The target is the DUF2795 domain-containing protein from Methanobacteriaceae.

Target sequence: MAVTAADVERAIRGIDFPADRNDLIQQAQNNKADSNVIDILKNLPGNQFNSPIDVSKAFGKERRMHRG

Starting nanobody, numbered sequentially rather than by an antibody scheme: QVQLVESGGGLVQAGGSLRLSCTASGYLTDNVDYAWYRQAPGKERELVAAIDSDGTPEYADSVKGRFTISRDNTKNTVSLQMDSLKPEDTAVYYCNAENFYRGSFLPDEFWGQGTQVTVSS

Structure prediction before any mutation:
């Protein structure tokens, strides 16, 4: 099944901002996120996230790049 | 309630140009991202171009160098300048907006009605 925005939100729940991509990945690992979600986080565009909005936008950009 | 209204579609000969425009009515935050998608008969809807709230554009490979996306935040308008048009660009073009709010991970998403672009050979 495709990774949803809700999956990403759950994976990074409890993270402190600002965060970089490695911080997102670490938080998702600590939250025991599925490997598919971790792979999405590794592929997010950008490396500086100042709020949940920045992560949500990065996820949208990643989805657009892989689906057309 | 936000509504998106496209304009500028029509019939044009190959090699020609068109400029699509999309104006948002209603309330938008400072964190709105716009995109243009297109759908040809029998094909899936595909991204053409997107532009984020910072003005950073992205383009599908098939249109890079020919299309230019831009936005005017004072008019809540996104535009797509389409140059060097090819018959393969024939499709219904849809305006898309994602409006992000503080404290919410998910944006509100809005779509226009679509505008037909037809490129004759």
């Amino acid at each position: 099944m495709a990774v949803t925005a809700a999956d990403v939100e759950r994976a990074i729940r409890g993270i402190d901002f600002p965060a970089d991509r490695n911080d997102l990945i670490q938080q998702a690992q600590n939250n025991k996120a599925d490997s598919n979600v971790i792979d999405i986080l590794k592929n997010l565009p950008g490396n500086q996230f100042n709020s949940p909005i920045d992560v949500s936008k990065a996820f949208g950009k990643e989805r657009r790049m892989h689906r057309g | 309630q936000v509504q998106l209204v496209e304009s500028g579609g029509g019939l044009v000969q190959a090699g020609g140009s068109l400029r699509l425009s999309c104006t948002a009515s209603g309330y938008l935050t400072d964190n709105v991202d716009y995109a243009w998608y297109r759908q040809a008969p029998g094909k899936e809807r595909e991204l053409v171009a997107a532009i984020d709230s910072d003005g950073t554009p992205e383009y599908a490979d098939s249109v890079k160098g020919r299309f230019t996306i831009s936005r005017d935040n004072t008019k809540n308008t996104v535009s797509l300048q389409m140059d060097s048009l090819k018959p393969e660009d024939t499709a219904v073009y849809y305006c898309n907006a994602e409006n992000f709010y503080r404290g919410s991970f998910l944006p509100d998403e809005f779509w226009g009605q679509g505008t037909q672009v037809t490129v004759s050979s």

Every structure and every change in binding here comes from computation, not measurement.

Trial 1 changes Gly103 to Asp in the binder's CDR3, which probably improves binding. Glycine has no steady contact, and aspartate only grazes target Pro52. Elsewhere, binder Asn31 gains packing against target Ile53, and binder Asp33 gains a salt bridge to target Arg64. The benefit may be indirect, perhaps from restraining a flexible loop. Asp103 is carried forward.

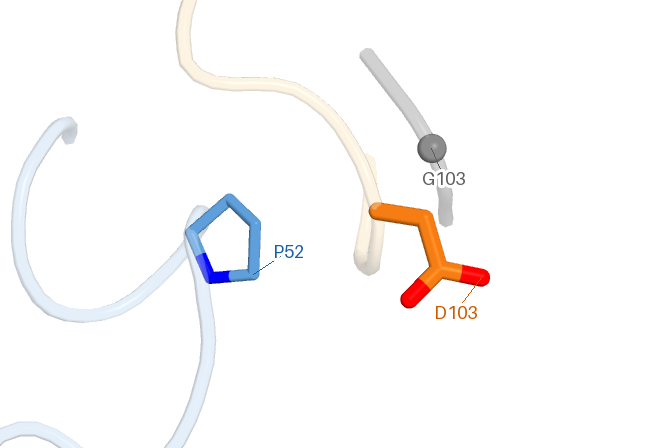
Gly103 to Asp beside target Pro52, with the old side chain gray, the new one orange and target residues blue. The close-ups each come from a single predicted structure, whose polar contacts are dashed; the discussion ignores those that don't recur across predictions.

Trial 2 changes Tyr101 to Gln in CDR3, and the binding outlook is likely negative. Either side chain only brushes target Ile53, so direct contacts explain little. Binder Phe105 does shift, leaving target Ile12, Phe17 and Pro52 for Ala5, Val8 and Ser56, which suggests an effect on loop shape. Tyr101 stays.

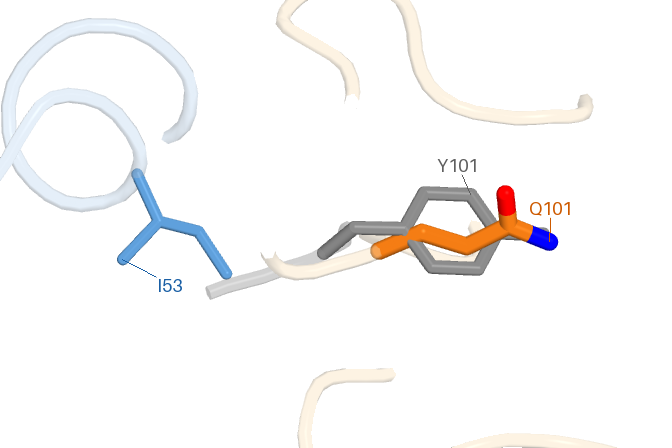
Tyr101 to Gln beside target Ile53.

Trial 3 pairs Ala35 to Tyr in CDR1 with Phe105 to Met in CDR3. Introduced into the running best, they produce a predicted loss in binding. Tyrosine hydrogen-bonds to target Arg64, which alanine hardly reaches, but binder Asp33, Leu47 and Ala50 lose contacts with that arginine. Methionine keeps most of phenylalanine's partners but misses target Phe17. Either edit could be responsible, and neither is kept.

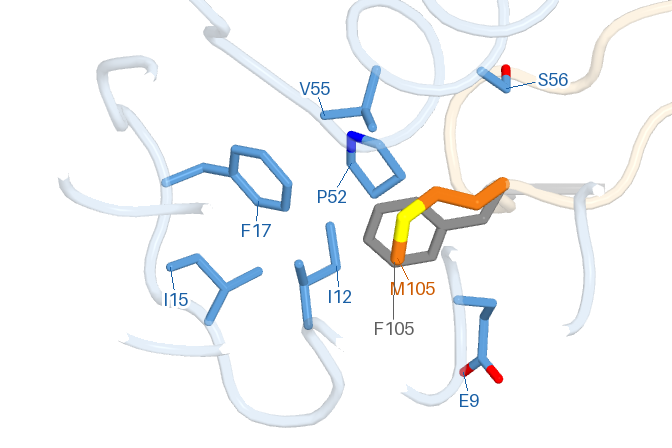
Phe105 to Met among target Glu9, Ile12, Phe17, Pro52 and Val55.

Trial 4 combines Asp52 to Trp and Glu58 to Asp in CDR2 with Phe100 to Leu in CDR3. The variant's predicted binding falls far below that of the running best. Tryptophan trades a salt bridge to target Lys61 for broader packing, and position 58 still meets target Met65. Leucine holds target Ile53 but gives up phenylalanine's contacts with target Ser56 and Lys57, a plausible but unisolated cause. The set is dropped.

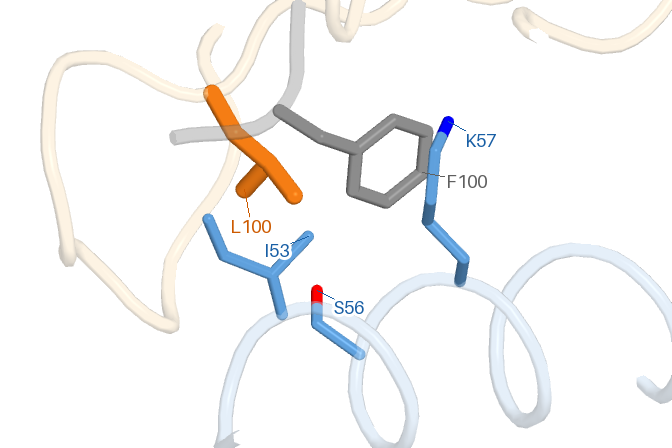
Phe100 to Leu against target Ile53, Ser56 and Lys57.

Trial 5 looks at Asp52 to Tyr, Glu58 to Asp and Tyr101 to Asp. Predicted call: reduced binding. Tyrosine rests against target Lys61 but cannot replace aspartate's salt bridge. Positions 58 and 101 keep their contacts, while binder Phe105 moves off target Ile12 and Phe17. The cost cannot be assigned to one edit, and the running best stands.

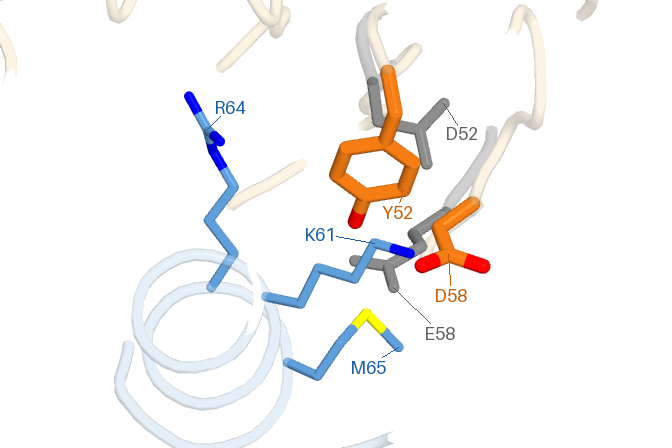
Glu58 to Asp and Asp52 to Tyr near target Lys61, Arg64 and Met65.

Trial 6 makes two CDR3 edits, Glu98 to Ile and Arg102 to Val, which together probably make no difference to binding. Isoleucine forfeits glutamate's salt bridges to target Arg63 and Arg64, while position 102 remains at the edge of the interface. Exposed salt bridges often yield little net energy because their charges must shed water, which may apply here, although the edits could also offset each other. Neither is kept.

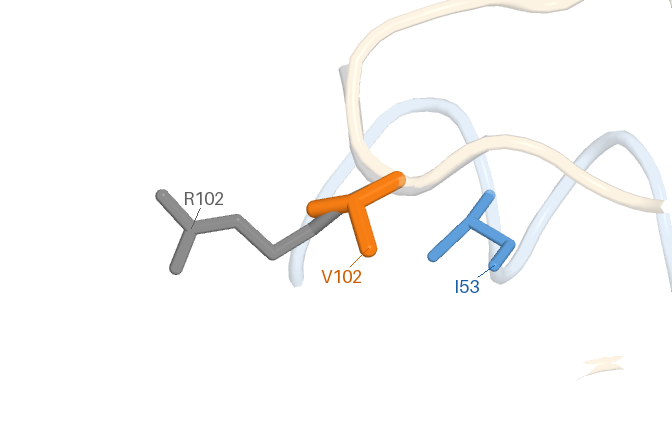
Arg102 to Val beside target Ile53.

Trial 7 introduces Phe100 to Trp into the running best, producing a large predicted loss in binding. Phenylalanine lies against target Ile53, Ser56 and Lys57, whereas the tryptophan variant cannot be placed reliably on the target. The larger ring may not fit against this helix. Phe100 stays.

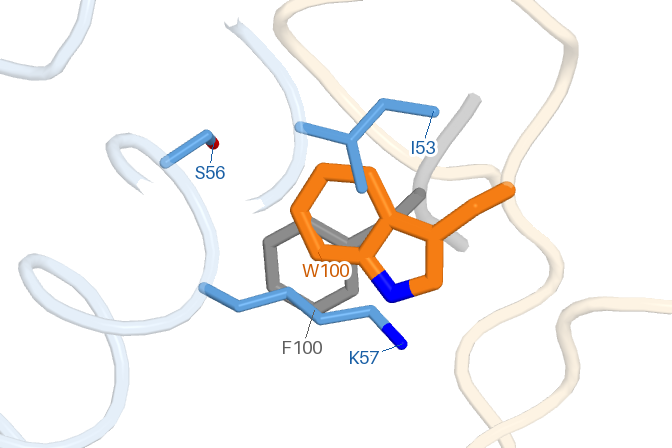
Phe100 to Trp, with target Ile53, Ser56 and Lys57.

Trial 8 changes Asn31 to Gly in CDR1. In modelled binding, the variant underperforms the running best. Glycine gains a backbone hydrogen bond to target Lys57 but has no side chain to replace asparagine's packing against target Ile53. Lost packing or added flexibility may outweigh the new bond, and the edit is dropped.

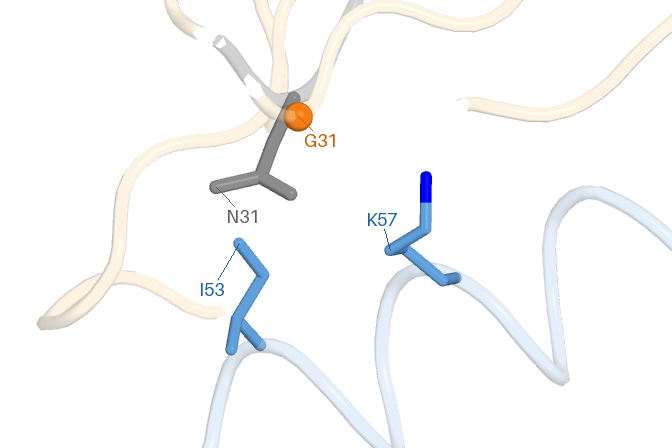
Asn31 to Gly near target Ile53 and Lys57.

Trial 9 looks at Ala35 to Trp, Phe100 to Gln and Asp103 to Met. Predicted call: greatly reduced binding. No dependable bound structure emerges, so there are no new contacts to read. Glutamine removes the aromatic ring beside target Ile53, and tryptophan might crowd target Arg64, but both explanations are conjecture. None of the edits is kept.

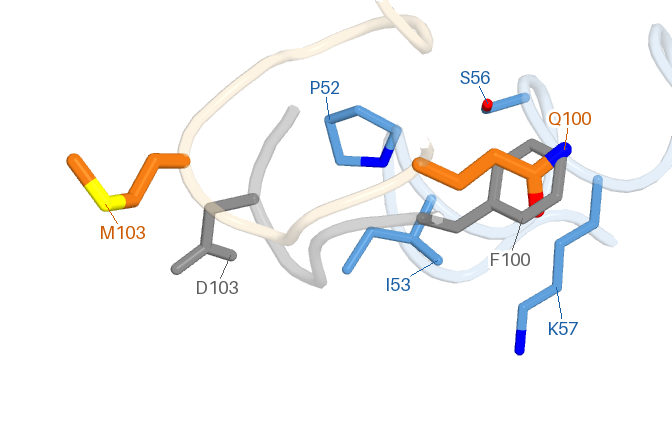
Phe100 to Gln and Asp103 to Met, with target Pro52, Ile53, Ser56 and Lys57.

Trial 10 combines Asn31 to Gly, Arg102 to Asp and Phe105 to Tyr, which probably impairs binding severely. Again the variant's placement is uncertain. Gly31 is already unfavorable alone. Reversing a charge near target Pro52 and adding a hydroxyl near target Ile12 and Phe17 may add to the cost. The running best is unchanged.

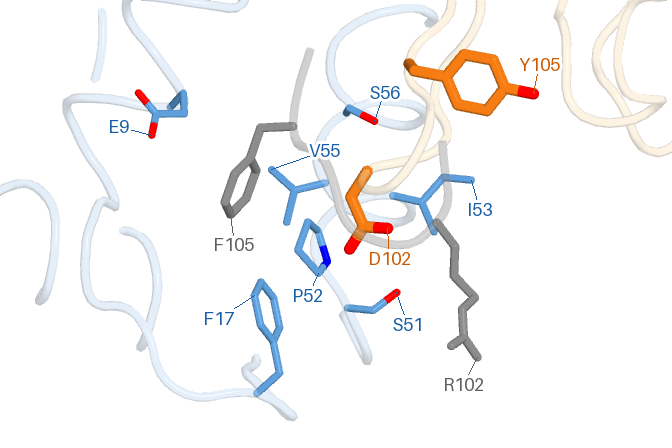
Phe105 to Tyr and Arg102 to Asp, laid onto the earlier design's pose near target Glu9, Phe17, Pro52 and Ile53.

Trial 11 introduces Asn31 to Met, Ser53 to Glu in CDR2 and Glu98 to Asp, producing a predicted loss in binding. Locally, the chemistry looks sound: methionine still meets target Ile53, aspartate keeps the bridges to target Arg63 and Arg64, and glutamate replaces serine's hydrogen bond to target Lys57 with a salt bridge. However, binder Asp33 loses its own bridge to that lysine, so the acids may be competing. The set is discarded.

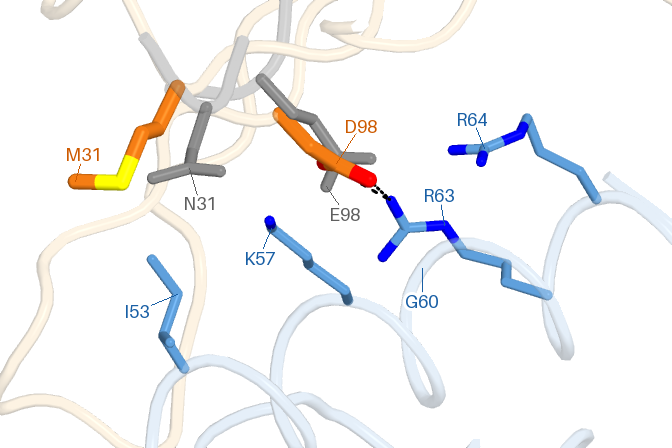
Glu98 to Asp and Asn31 to Met near target Ile53, Lys57, Arg63 and Arg64.

Trial 12 takes Asp52 to Trp alone. The variant's predicted binding surpasses that of the running best. Aspartate pairs with target Lys61, whereas the broad indole ring spreads across target Lys61, Arg64 and Met65. Lysine and arginine have long nonpolar stems, and covering them may repay the lost salt bridge. Binder Tyr37 and Asn96 also gain hydrogen bonds to target Arg64. Trp52 is carried forward, and the loss in trial 4 now points toward its companion edits.

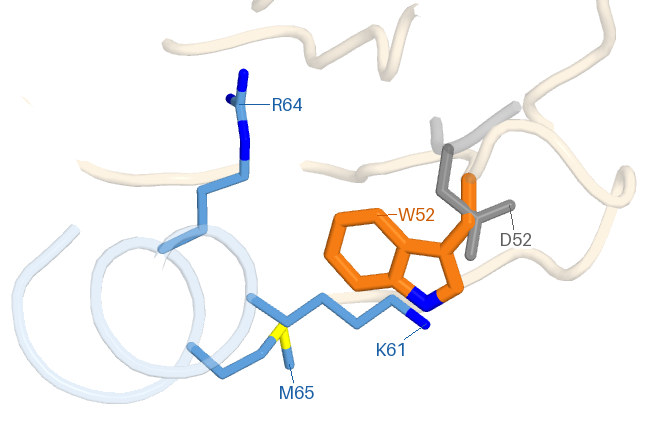
Asp52 to Trp against target Lys61, Arg64 and Met65.

Trial 13 combines Ala35 to Ser with Phe105 to Tyr and Leu106 to Ser in CDR3. The binding outlook is likely negative. Binder Ser35 gains a hydrogen bond to target Arg64 as binder Tyr37 loses one. The ring at 105 leaves target Ala5 and Val8 for Ile12 and Phe17, and serine at 106 gives up leucine's packing against target Ala5 and Ala6. Uncovering that nonpolar patch may be the cost. None of the edits is kept.

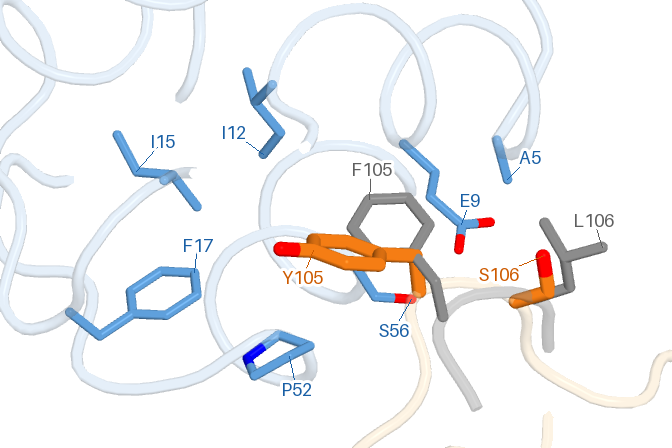
Phe105 to Tyr and Leu106 to Ser near target Ala5, Glu9, Ile12, Phe17 and Pro52.

Trial 14 introduces Asn31 to Asp and Leu106 to Ile into the running best, producing a predicted gain in binding. Aspartate keeps the packing against target Ile53 and adds a backbone hydrogen bond to target Lys57, where glycine merely exchanges one for the other. Isoleucine still covers target Ala5 and Ala6, and binder Phe105 now reaches target Ile12 too. Their contributions cannot be separated, and both edits are carried forward.

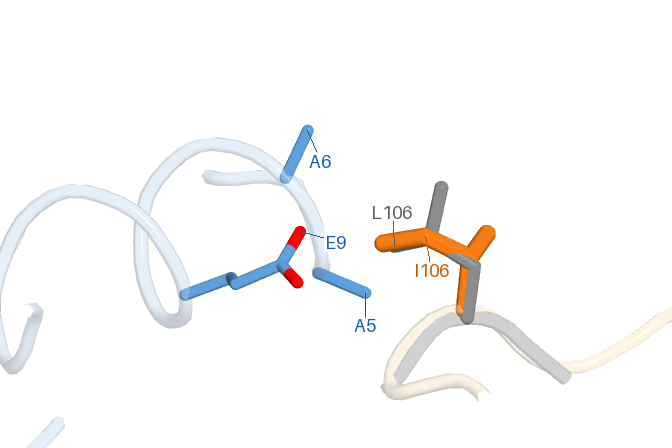
Leu106 to Ile beside target Ala5, Ala6 and Glu9.

Trial 15 pairs Ser53 to Gly with Phe105 to Pro. The variant's computed binding trails the running best by a wide margin. Glycine loses serine's hydrogen bond to target Lys57. Proline retains the backbone hydrogen bond to target Ser56 but no longer reaches target Ala5, Val8, Ile12 or Val55. Vacating this hydrophobic site is the likelier cause, though it is not isolated. Both edits are dropped.

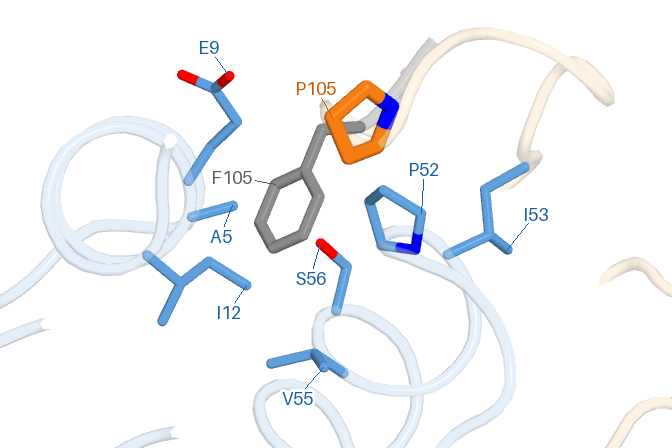
Phe105 to Pro among target Ala5, Glu9, Ile12, Pro52, Val55 and Ser56.

Trial 16 looks at Asp31 to Asn and Ile106 to Asp. Predicted call: sharply reduced binding. Restoring asparagine removes the backbone hydrogen bond to target Lys57. Aspartate at 106 loses target Ala6 and sets a charge against target Ala5, a surface that presumably suits a hydrocarbon side chain better. The running best stands.

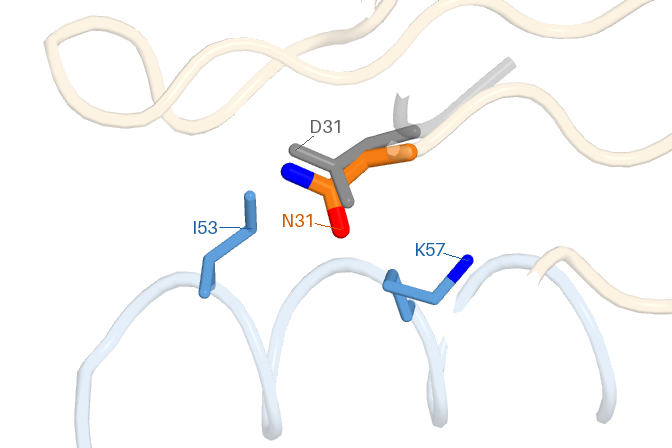
Asp31 to Asn near target Ile53 and Lys57.

Trial 17 makes three CDR3 edits, Asn96 to Asp, Glu98 to Arg and Asn99 to Leu, which together probably improve binding. At 96, a hydrogen bond to target Arg64 becomes a salt bridge. Arginine at 98 abandons glutamate's salt bridges, hydrogen-bonds to the backbone of target Gly60 and lies against target Arg64 despite their like charges. Binder Asp96 and Asp33, both now paired with that target arginine, may ease the repulsion. Binder Asp31 takes over the bridge to target Lys57, and position 99 has no steady contact before or after. All three edits are kept, with no individual credit.

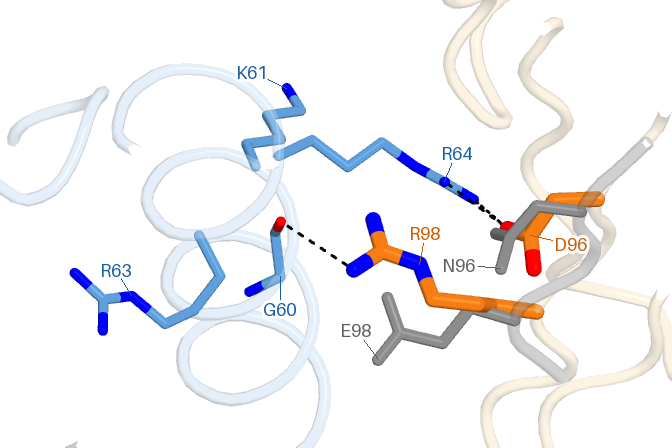
Glu98 to Arg and Asn96 to Asp near target Gly60, Lys61, Arg63 and Arg64.

This design is the overall best, with a confidently modelled interface and predicted binding far better than at the start. It carries Asp31, Trp52, Asp96, Arg98, Leu99, Asp103 and Ile106.

Final sequence: QVQLVESGGGLVQAGGSLRLSCTASGYLTDDVDYAWYRQAPGKERELVAAIWSDGTPEYADSVKGRFTISRDNTKNTVSLQMDSLKPEDTAVYYCDARLFYRDSFIPDEFWGQGTQVTVSS

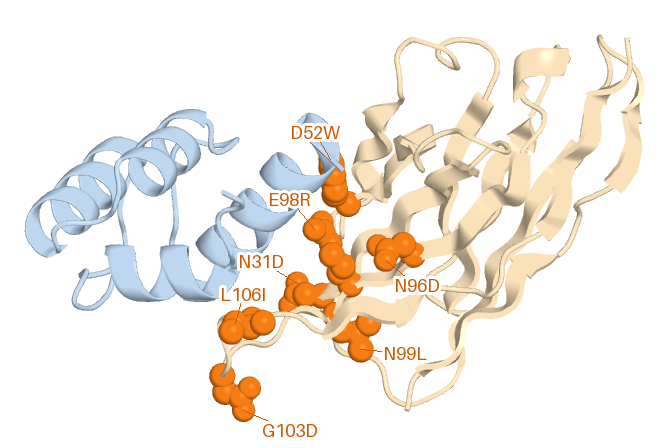
The whole final complex, with the target pale blue, the binder pale orange and side chains that differ from the start as orange spheres.

The predictions favor a binder with hydrophobic anchors in CDR3: Phe100 against target Ile53, Ser56 and Lys57, Phe105 among target Ala5, Val8, Ile12, Pro52 and Val55, and an aliphatic residue at 106 beside target Ala6. Along the target's basic helix, they favor tryptophan at binder position 52, covering target Lys61, Arg64 and Met65, with binder Asp31 facing target Lys57 and binder Asp33 and Asp96 facing target Arg64. Binder Arg98 is supported only alongside Asp96 and Leu99, while binder Asp103 and Tyr101 seem to help indirectly.

They disfavor replacing either phenylalanine, removing the side chain at 31 or making 106 polar, although much of that evidence comes from combined edits. They also give little reason to add a hydrogen bond or salt bridge that merely displaces an existing one.